# A nanobody against a bacterial NUDIX hydrolase

The target, a NUDIX hydrolase from Pseudomonadota: MSVKARPVVSTGAIIWRGGEVLLIRRGKPPFQGEWSIPGGKVEFGERLEEALIREVREETGVEIALTGLIGVYESLGADWHYVMVDYAARWISGAPRAGDDALDARFVPYEDALELIAWDTTRTALRDALAQRDRRPGPA

The starting nanobody: QVQLQESGGGLVQPGGSLRLSCAASGTLFRGSPMGWYRQAPGKERELVASIVSPFGTEYAESVEGRFTISRDNVKNTLYLQMNSLKPEDTAMYYCRDGDTDSWGQGTQVTVSS

Predicted complex (target, then binder):
Amino acid sequence: MSVKARPVVSTGAIIWRGGEVLLIRRGKPPFQGEWSIPGGKVEFGERLEEALIREVREETGVEIALTGLIGVYESLGADWHYVMVDYAARWISGAPRAGDDALDARFVPYEDALELIAWDTTRTALRDALAQRDRRPGPA
Amino acid sequence: QVQLQESGGGLVQPGGSLRLSCAASGTLFRGSPMGWYRQAPGKERELVASIVSPFGTEYAESVEGRFTISRDNVKNTLYLQMNSLKPEDTAMYYCRDGDTDSWGQGTQVTVSS
């Protein structure tokens, strides 16, 4: 049986601008037309925060400041092991623009993001991010 | 429970292409881990390709670069595009929903010269 022996690690960012979060709309298969948070797989030899900053810049062109770890989210099955490490961030500057592989990049109200996001693990991360933000009122 | 129906299999010559479809009903599989598996005669069922995260897909080494998994959440359908087919790709192909651990009944792919 050809089963991968190692977990696949990715990182994602929940990027706040006021009550809005930054989403991208994928432009190519396998997820064409889906909304997601910015992020992607961690490359060999790359630190998590470096991978995240690279992915956000490539996908949206905005500048951000990471504000903390939201959590680690896993998907396990008999034939896969996936780990997503998600960070909170705040928007610093730049108008979102869709990268080469995206149809759209924009800030949307938090409640709209919950409806647009397909993946349960990402919706959980969105809720966790809001809960953590509420425990730290004021400037992040 | 998700009900899964594969289609698109058939007989094809080496170097040819096929596109498999897996239609889901009963519940939406939006956001569910999904995969394509295959089983050749006398062999164990093996993973071919999977969608298990919002950031990407994984492929068996033997099909990487030739097969592409994708999905359409509006049609509730998972796809496997198979290009540059080889005789060793001959197998019954199955779609799986990882959340419910449901399997389809399979679609036969036969690659012969």
């Amino acid at each position: 049986m050809s089963v991968k022996a190692r977990p696949v690690v990715s990182t994602g960012a929940i990027i706040w601008r006021g009550g809005e979060v930054l989403l991208i709309r994928r432009g190519k298969p396998p997820f064409q037309g889906e909304w997601s948070i910015p992020g992607g797989k961690v490359e060999f030899g790359e630190r998590l925060e470096e991978a995240l900053i690279r992915e956000v810049r490539e996908e949206t062109g905005v500048e951000i400041a990471l504000t903390g770890l939201i959590g680690v989210y896993e998907s396990l099955g008999a034939d896969w092991h996936y780990v997503m490490v998600d960070y909170a961030a705040r928007w610093i500057s730049g108008a979102p623009r869709a990268g080469d592989d995206a149809l759209d990049a924009r800030f949307v109200p938090y409640e709209d993001a919950l409806e647009l996001i397909a993946w349960d693990t990402t919706r959980t991360a969105l809720r966790d991010a809001l809960a953590q933000r509420d425990r730290r009122p004021g400037p992040a | 429970q998700v009900q899964l129906q594969e289609s698109g299999g058939g007989l094809v010559q080496p170097g040819g292409s096929l596109r498999l479809s897996c239609a889901a009903s009963g519940t939406l599989f939006r956001g569910s881990p999904m995969g394509w598996y295959r089983q050749a005669p006398g062999k164990e069922r093996e993973l071919v390709a999977s969608i298990v995260s919002p950031f990407g897909t994984e492929y068996a080494e033997s099909v990487e670069g030739r097969f592409t998994i994708s999905r359409d959440n509006v049609k509730n359908t998972l796809y496997l595009q198979m290009n540059s087919l080889k005789p060793e790709d001959t197998a019954m192909y199955y779609c799986r929903d990882g959340d419910t651990d449901s399997w389809g009944q399979g679609t036969q792919v036969t690659v012969s010269s």

The site spans the target's strands around Ser10, Gly40 and Tyr82, with loops carrying Pro30, Phe31 and Trp119. Every structure and outcome here is a model's prediction, untested by experiment. Numbering runs sequentially along each chain, without an antibody scheme. Each trial mutates the nanobody and is compared with the baseline, the best design so far.

## Beside the target's Trp80

What does p.Pro33Thr do in CDR1? Predicted binding is reduced. Pro33 rests against the target's Trp80, whereas the threonine variant has no reliable placement. Proline may supply both a stiff backbone and a nonpolar face for the indole ring.

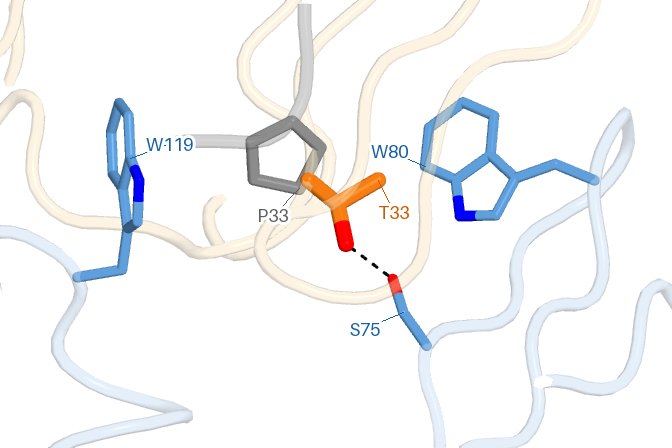
Close-up of p.Pro33Thr with target Ser75, Trp80 and Trp119; in all close-ups the old side chain is gray, the new orange and target residues blue. Here and below, any dashes link polar atoms that lie close in one sampled model; the text follows the consensus of the predictions, so the two can differ.

And p.Val52Trp, in CDR2? It underperforms in silico. Val52 also leans on the target's Trp80, and with tryptophan the complex becomes uncertain. A double ring probably needs more room than valine occupies.

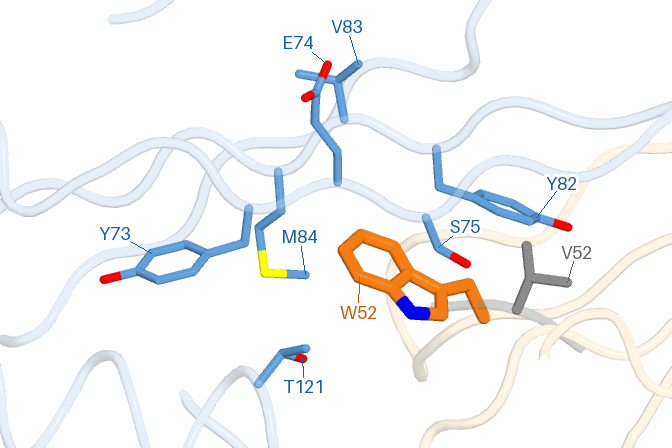
Close-up of p.Val52Trp with target Ser75, Tyr82 and Met84.

## The CDR2 loop

How does p.Pro54Ile fare at the tip of CDR2? Predicted binding is essentially unchanged. Isoleucine meets the target's Trp119 as proline does, suggesting that this contact does not require proline's ring.

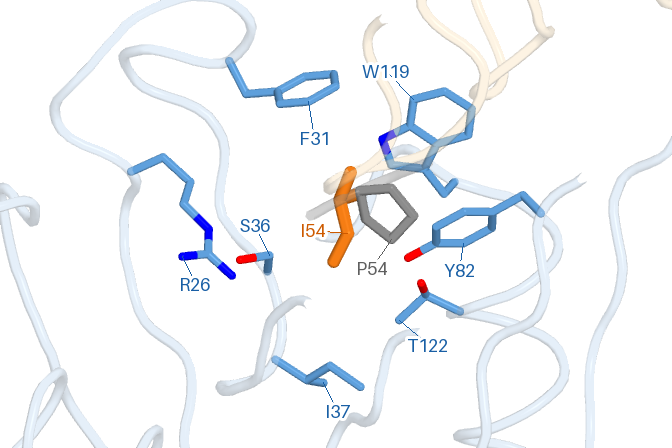
Close-up of p.Pro54Ile with target Phe31, Tyr82 and Trp119.

What happens next door with p.Phe55Lys? The modelled interface deteriorates sharply. Phe55 nestles among the target's Ser10, Gly12, Ile37, Gly39, Gly40 and Met84, while the lysine variant cannot be positioned with confidence. Glycines leave backbone exposed for a flat ring to cover, and burying a charge there is probably costly.

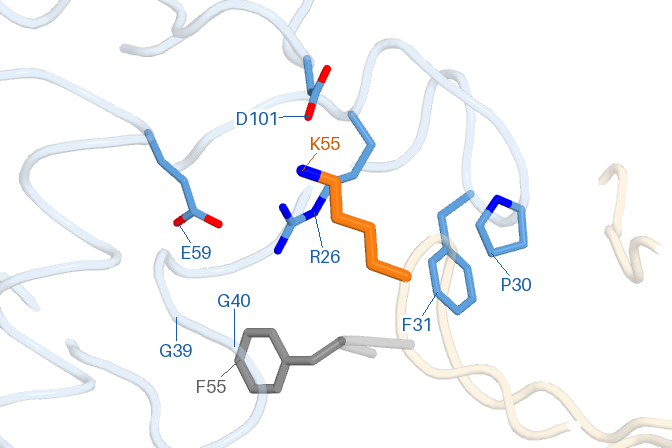
Close-up of p.Phe55Lys, laid onto the earlier design's pose, with target Arg26, Gly39 and Gly40.

What comes of p.Pro54Tyr? This variant underperforms the baseline in silico. Proline's contact with the target's Trp119 gives way to an unresolved binding mode. Since isoleucine is accepted, tyrosine's long, rigid side chain may crowd the space.

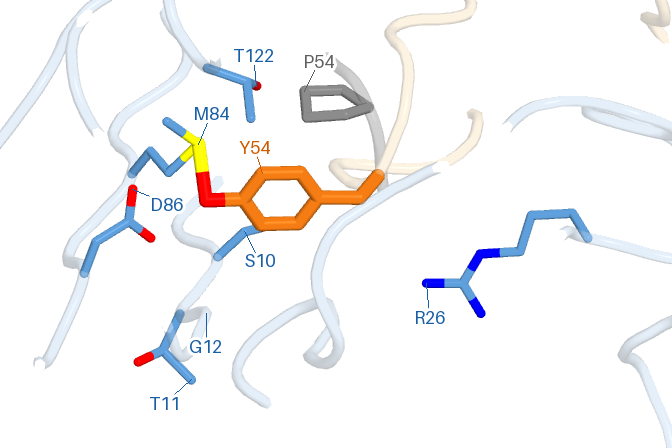
Close-up of p.Pro54Tyr with target Ser10, Arg26 and Met84.

How does the complex respond to p.Phe55Ser? Predicted binding is greatly reduced, and no dependable arrangement emerges. Serine is uncharged but too short to cover the target's Gly39, Gly40 and Met84 as phenylalanine does. Together with lysine, it points to a need for nonpolar bulk.

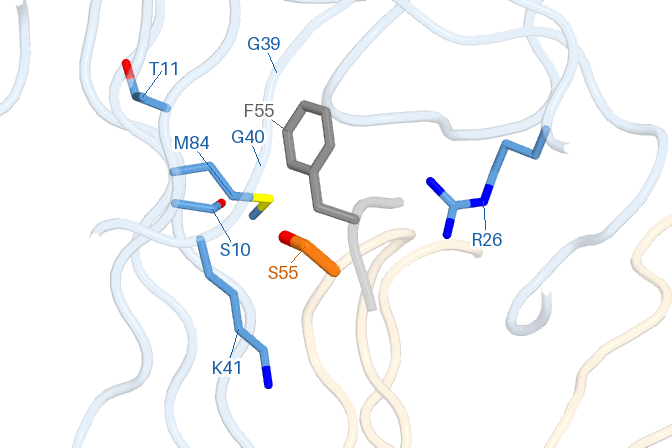
Close-up of p.Phe55Ser with target Ser10, Gly39, Gly40 and Met84.

What about p.Ile51Leu, at the start of CDR2? The modelled interface is about as good as before. Isoleucine touches the target's Phe31 and Trp119; leucine keeps Phe31 and exchanges Trp119 for Pro30. The binder's Ser53 shifts from the target's Tyr82 toward Phe31 and Trp119, and other loop contacts come and go, apparently in balance.

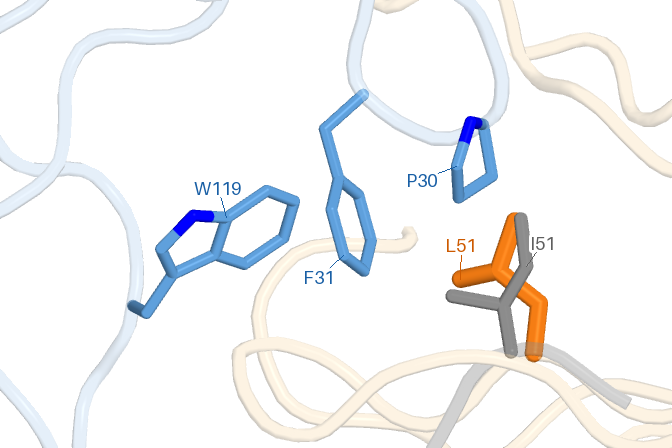
Close-up of p.Ile51Leu with target Pro30, Phe31 and Trp119.

Where does p.Pro54Phe leave the design? Predicted binding is reduced. As with tyrosine, the fit against the target's Trp119 is replaced by an uncertain placement. Phenylalanine has no hydroxyl, so the large ring they share is the likelier obstacle.

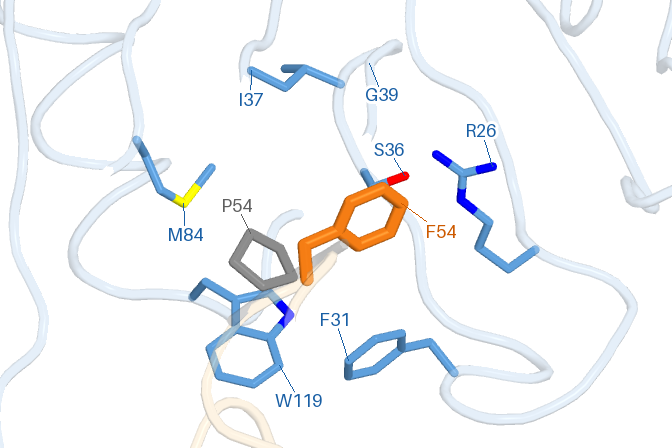
Close-up of p.Pro54Phe with target Arg26, Met84 and Trp119.

What is the effect of p.Ser53Gly? It outperforms the baseline in silico by a wide margin and is carried forward. Serine lies against the target's Tyr82 and hydrogen-bonds to it; glycine only grazes Phe31, Tyr82 and Trp119. However, the backbone of the binder's Phe55 now bonds to Tyr82. Glycine's small size and flexibility plausibly let the loop settle better, so giving up a side-chain hydrogen bond need not be a loss.

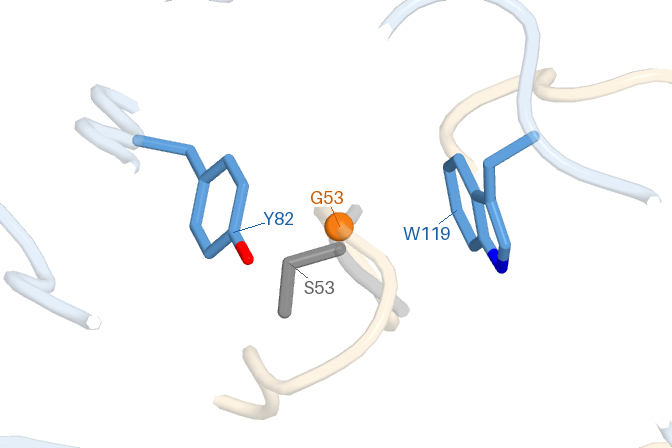
Close-up of p.Ser53Gly with target Tyr82 and Trp119.

On this new baseline, what does p.Thr57Trp bring? Predicted binding is improved, and the mutation joins Gly53 in the baseline. Tryptophan retains threonine's contact with the target's Pro30 and its backbone hydrogen bond to Lys41, while also lying against Phe31 and Lys41. The broad indole probably covers nonpolar surface that threonine cannot reach. Elsewhere, the binder's Pro54 gains a backbone hydrogen bond to the target's Arg26, and its Ile51 loses touch with Trp119.

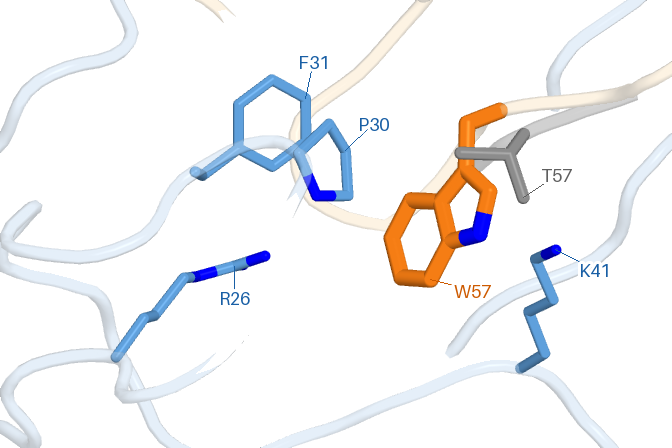
Close-up of p.Thr57Trp with target Arg26, Pro30, Phe31 and Lys41.

## The CDR3 edge

How does p.Gly98Phe perform in CDR3? It is level with the baseline in silico. Glycine merely brushes the target's Trp80, and phenylalanine makes fuller contact, but the binder's Pro33 loses its hold on the same residue. This looks like one contact traded for another, even with an added hydrogen bond from the binder's Arg30 to the target's Ile117 backbone.

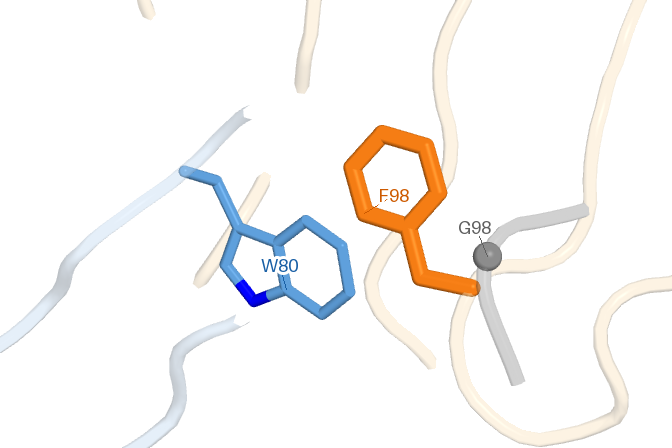
Close-up of p.Gly98Phe with target Trp80.

## The tip and base of CDR2

What follows from p.Pro54His? Predicted binding is about the same. In this baseline, proline touches the target's Tyr82, Met84 and Trp119, with its backbone bonded to Arg26. Histidine keeps the Trp119 and Arg26 contacts and adds hydrogen bonds, including ones to Ser36, Ile37 and Thr122. These may only repay the cost of burying a polar ring. Histidine is smaller than phenylalanine or tyrosine, but it also enters a loop containing Gly53 and Trp57, so size may not be why it is tolerated.

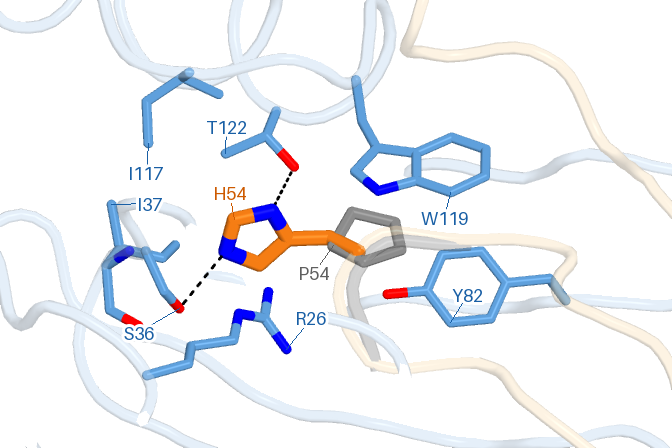
Close-up of p.Pro54His with target Arg26, Ser36, Ile37, Trp119 and Thr122.

And what of p.Phe55Met? The modelled interface holds steady. Like phenylalanine, methionine covers the target's Ser10, Gly39 and Gly40 and keeps the backbone bond to Tyr82, though it exchanges Arg26 and Met84 for Ile37. Set beside lysine and serine, this suggests that a sizeable hydrophobic side chain matters more than aromaticity.

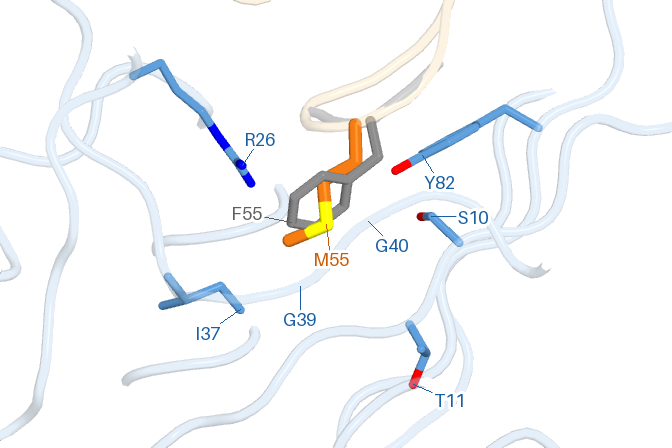
Close-up of p.Phe55Met with target Ser10, Ile37, Gly39, Gly40 and Tyr82.

What does p.Ile51Arg do? Predicted binding is heavily reduced. Isoleucine now sits against the target's Pro30 and Phe31, whereas the arginine variant finds no convincing placement. Given that leucine is accepted, this nonpolar patch probably suits a compact aliphatic group and resists a long, charged one.

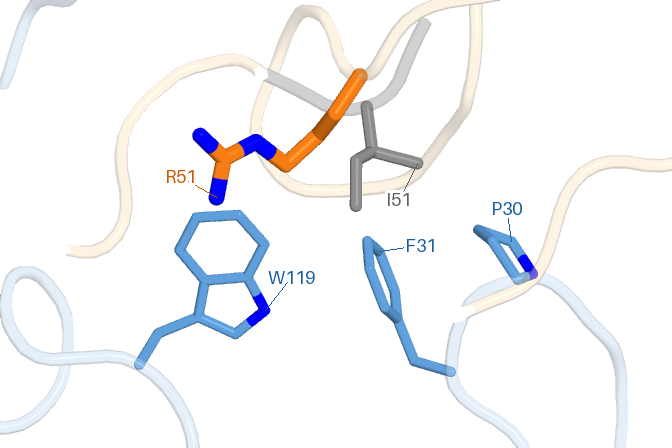
Close-up of p.Ile51Arg, laid onto the earlier design's pose, with target Pro30, Phe31 and Trp119.

## CDR1 and CDR2 around the target's Trp119

How does p.Arg30Val turn out in CDR1? Predicted binding is effectively unchanged. Arg30 makes a backbone hydrogen bond with the target's Asp120 but brings its positive charge near the target's Arg123. Valine has neither interaction and touches Ala118 instead. Relieved repulsion and lost bonding may roughly cancel.

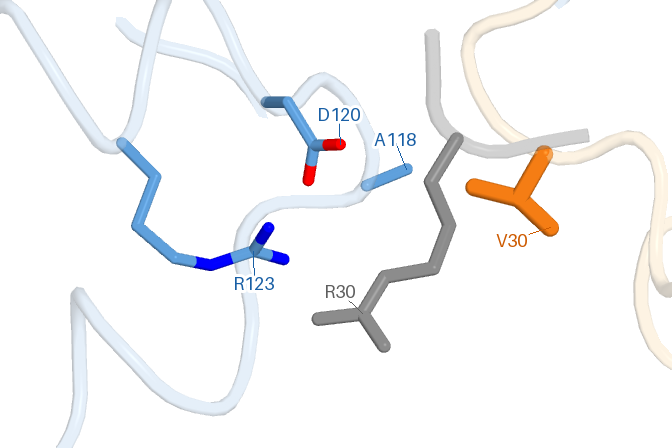
Close-up of p.Arg30Val with target Ala118, Asp120 and Arg123.

What happens with p.Gly31Asn, one residue along? The modelled interface improves, and this variant becomes the baseline. Glycine scarcely reaches the target's Trp119 and Asp120. Asparagine rests against Asp120 and hydrogen-bonds to both its side chain and its backbone. A short, neutral amide seems well matched to this acidic residue at the start of a helix.

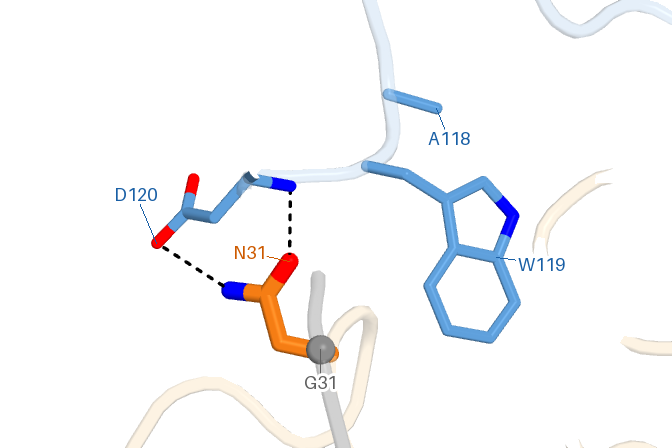
Close-up of p.Gly31Asn with target Ala118, Trp119 and Asp120.

Back in CDR2, how does p.Pro54Ala compare? It matches the baseline in silico, and proline stays. Alanine gives up proline's packing against the target's Tyr82 and Met84, but keeps Trp119 and the backbone bond to Arg26, and adds a backbone bond to Tyr82. Much of this position's contribution may therefore come from its backbone.

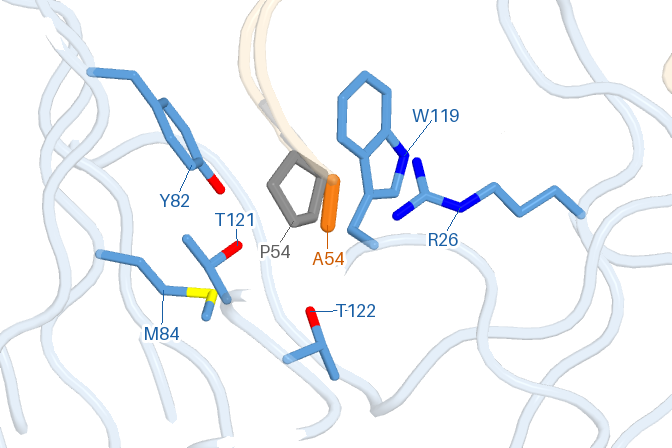
Close-up of p.Pro54Ala with target Arg26, Tyr82, Met84 and Trp119.

## The assembled interface

The best design carries p.Gly31Asn + p.Ser53Gly + p.Thr57Trp. It far outperforms the starting nanobody in silico, and its interface is predicted with confidence.

Its sequence: QVQLQESGGGLVQPGGSLRLSCAASGTLFRNSPMGWYRQAPGKERELVASIVGPFGWEYAESVEGRFTISRDNVKNTLYLQMNSLKPEDTAMYYCRDGDTDSWGQGTQVTVSS

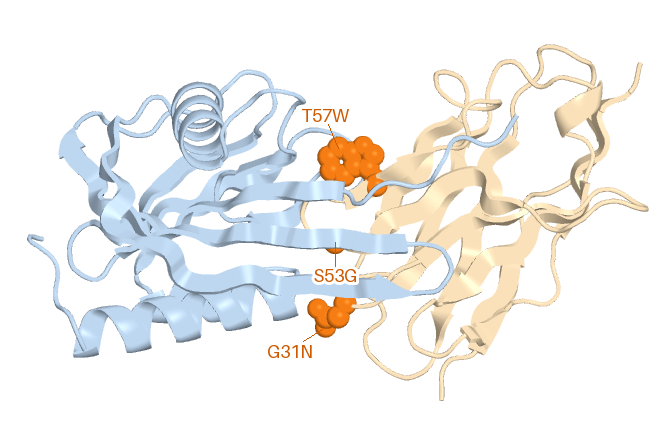
The whole final complex, with the target pale blue, the binder pale orange and side chains that differ from the start as orange spheres.

## What this target wants

The predictions favor an interface centred on the binder's CDR2. Position 55 needs a large hydrophobic side chain, phenylalanine or methionine, over the target's Gly39 and Gly40. Glycine at 53 gives the largest modelled gain, with the loop's backbone bonding to the target's Tyr82. Tryptophan at 57 and an aliphatic residue at 51 suit the target's Pro30 and Phe31. Position 54 accepts proline, alanine, isoleucine or histidine, with no clear advantage among them.

Around this core, the models favor asparagine at binder position 31 for the target's Asp120, and Pro33 and Val52 against its Trp80. The binder's Arg71 and Asn73 pair with the target's Glu34, and its Tyr37 and Arg96 with Asp79, though no trial tests their importance.

The predictions argue against lysine or serine at binder position 55, arginine at 51, tryptophan at 52, threonine at 33, and phenylalanine or tyrosine at 54, at least in the starting loop. Extra contacts alone, as with His54, do not guarantee stronger predicted binding.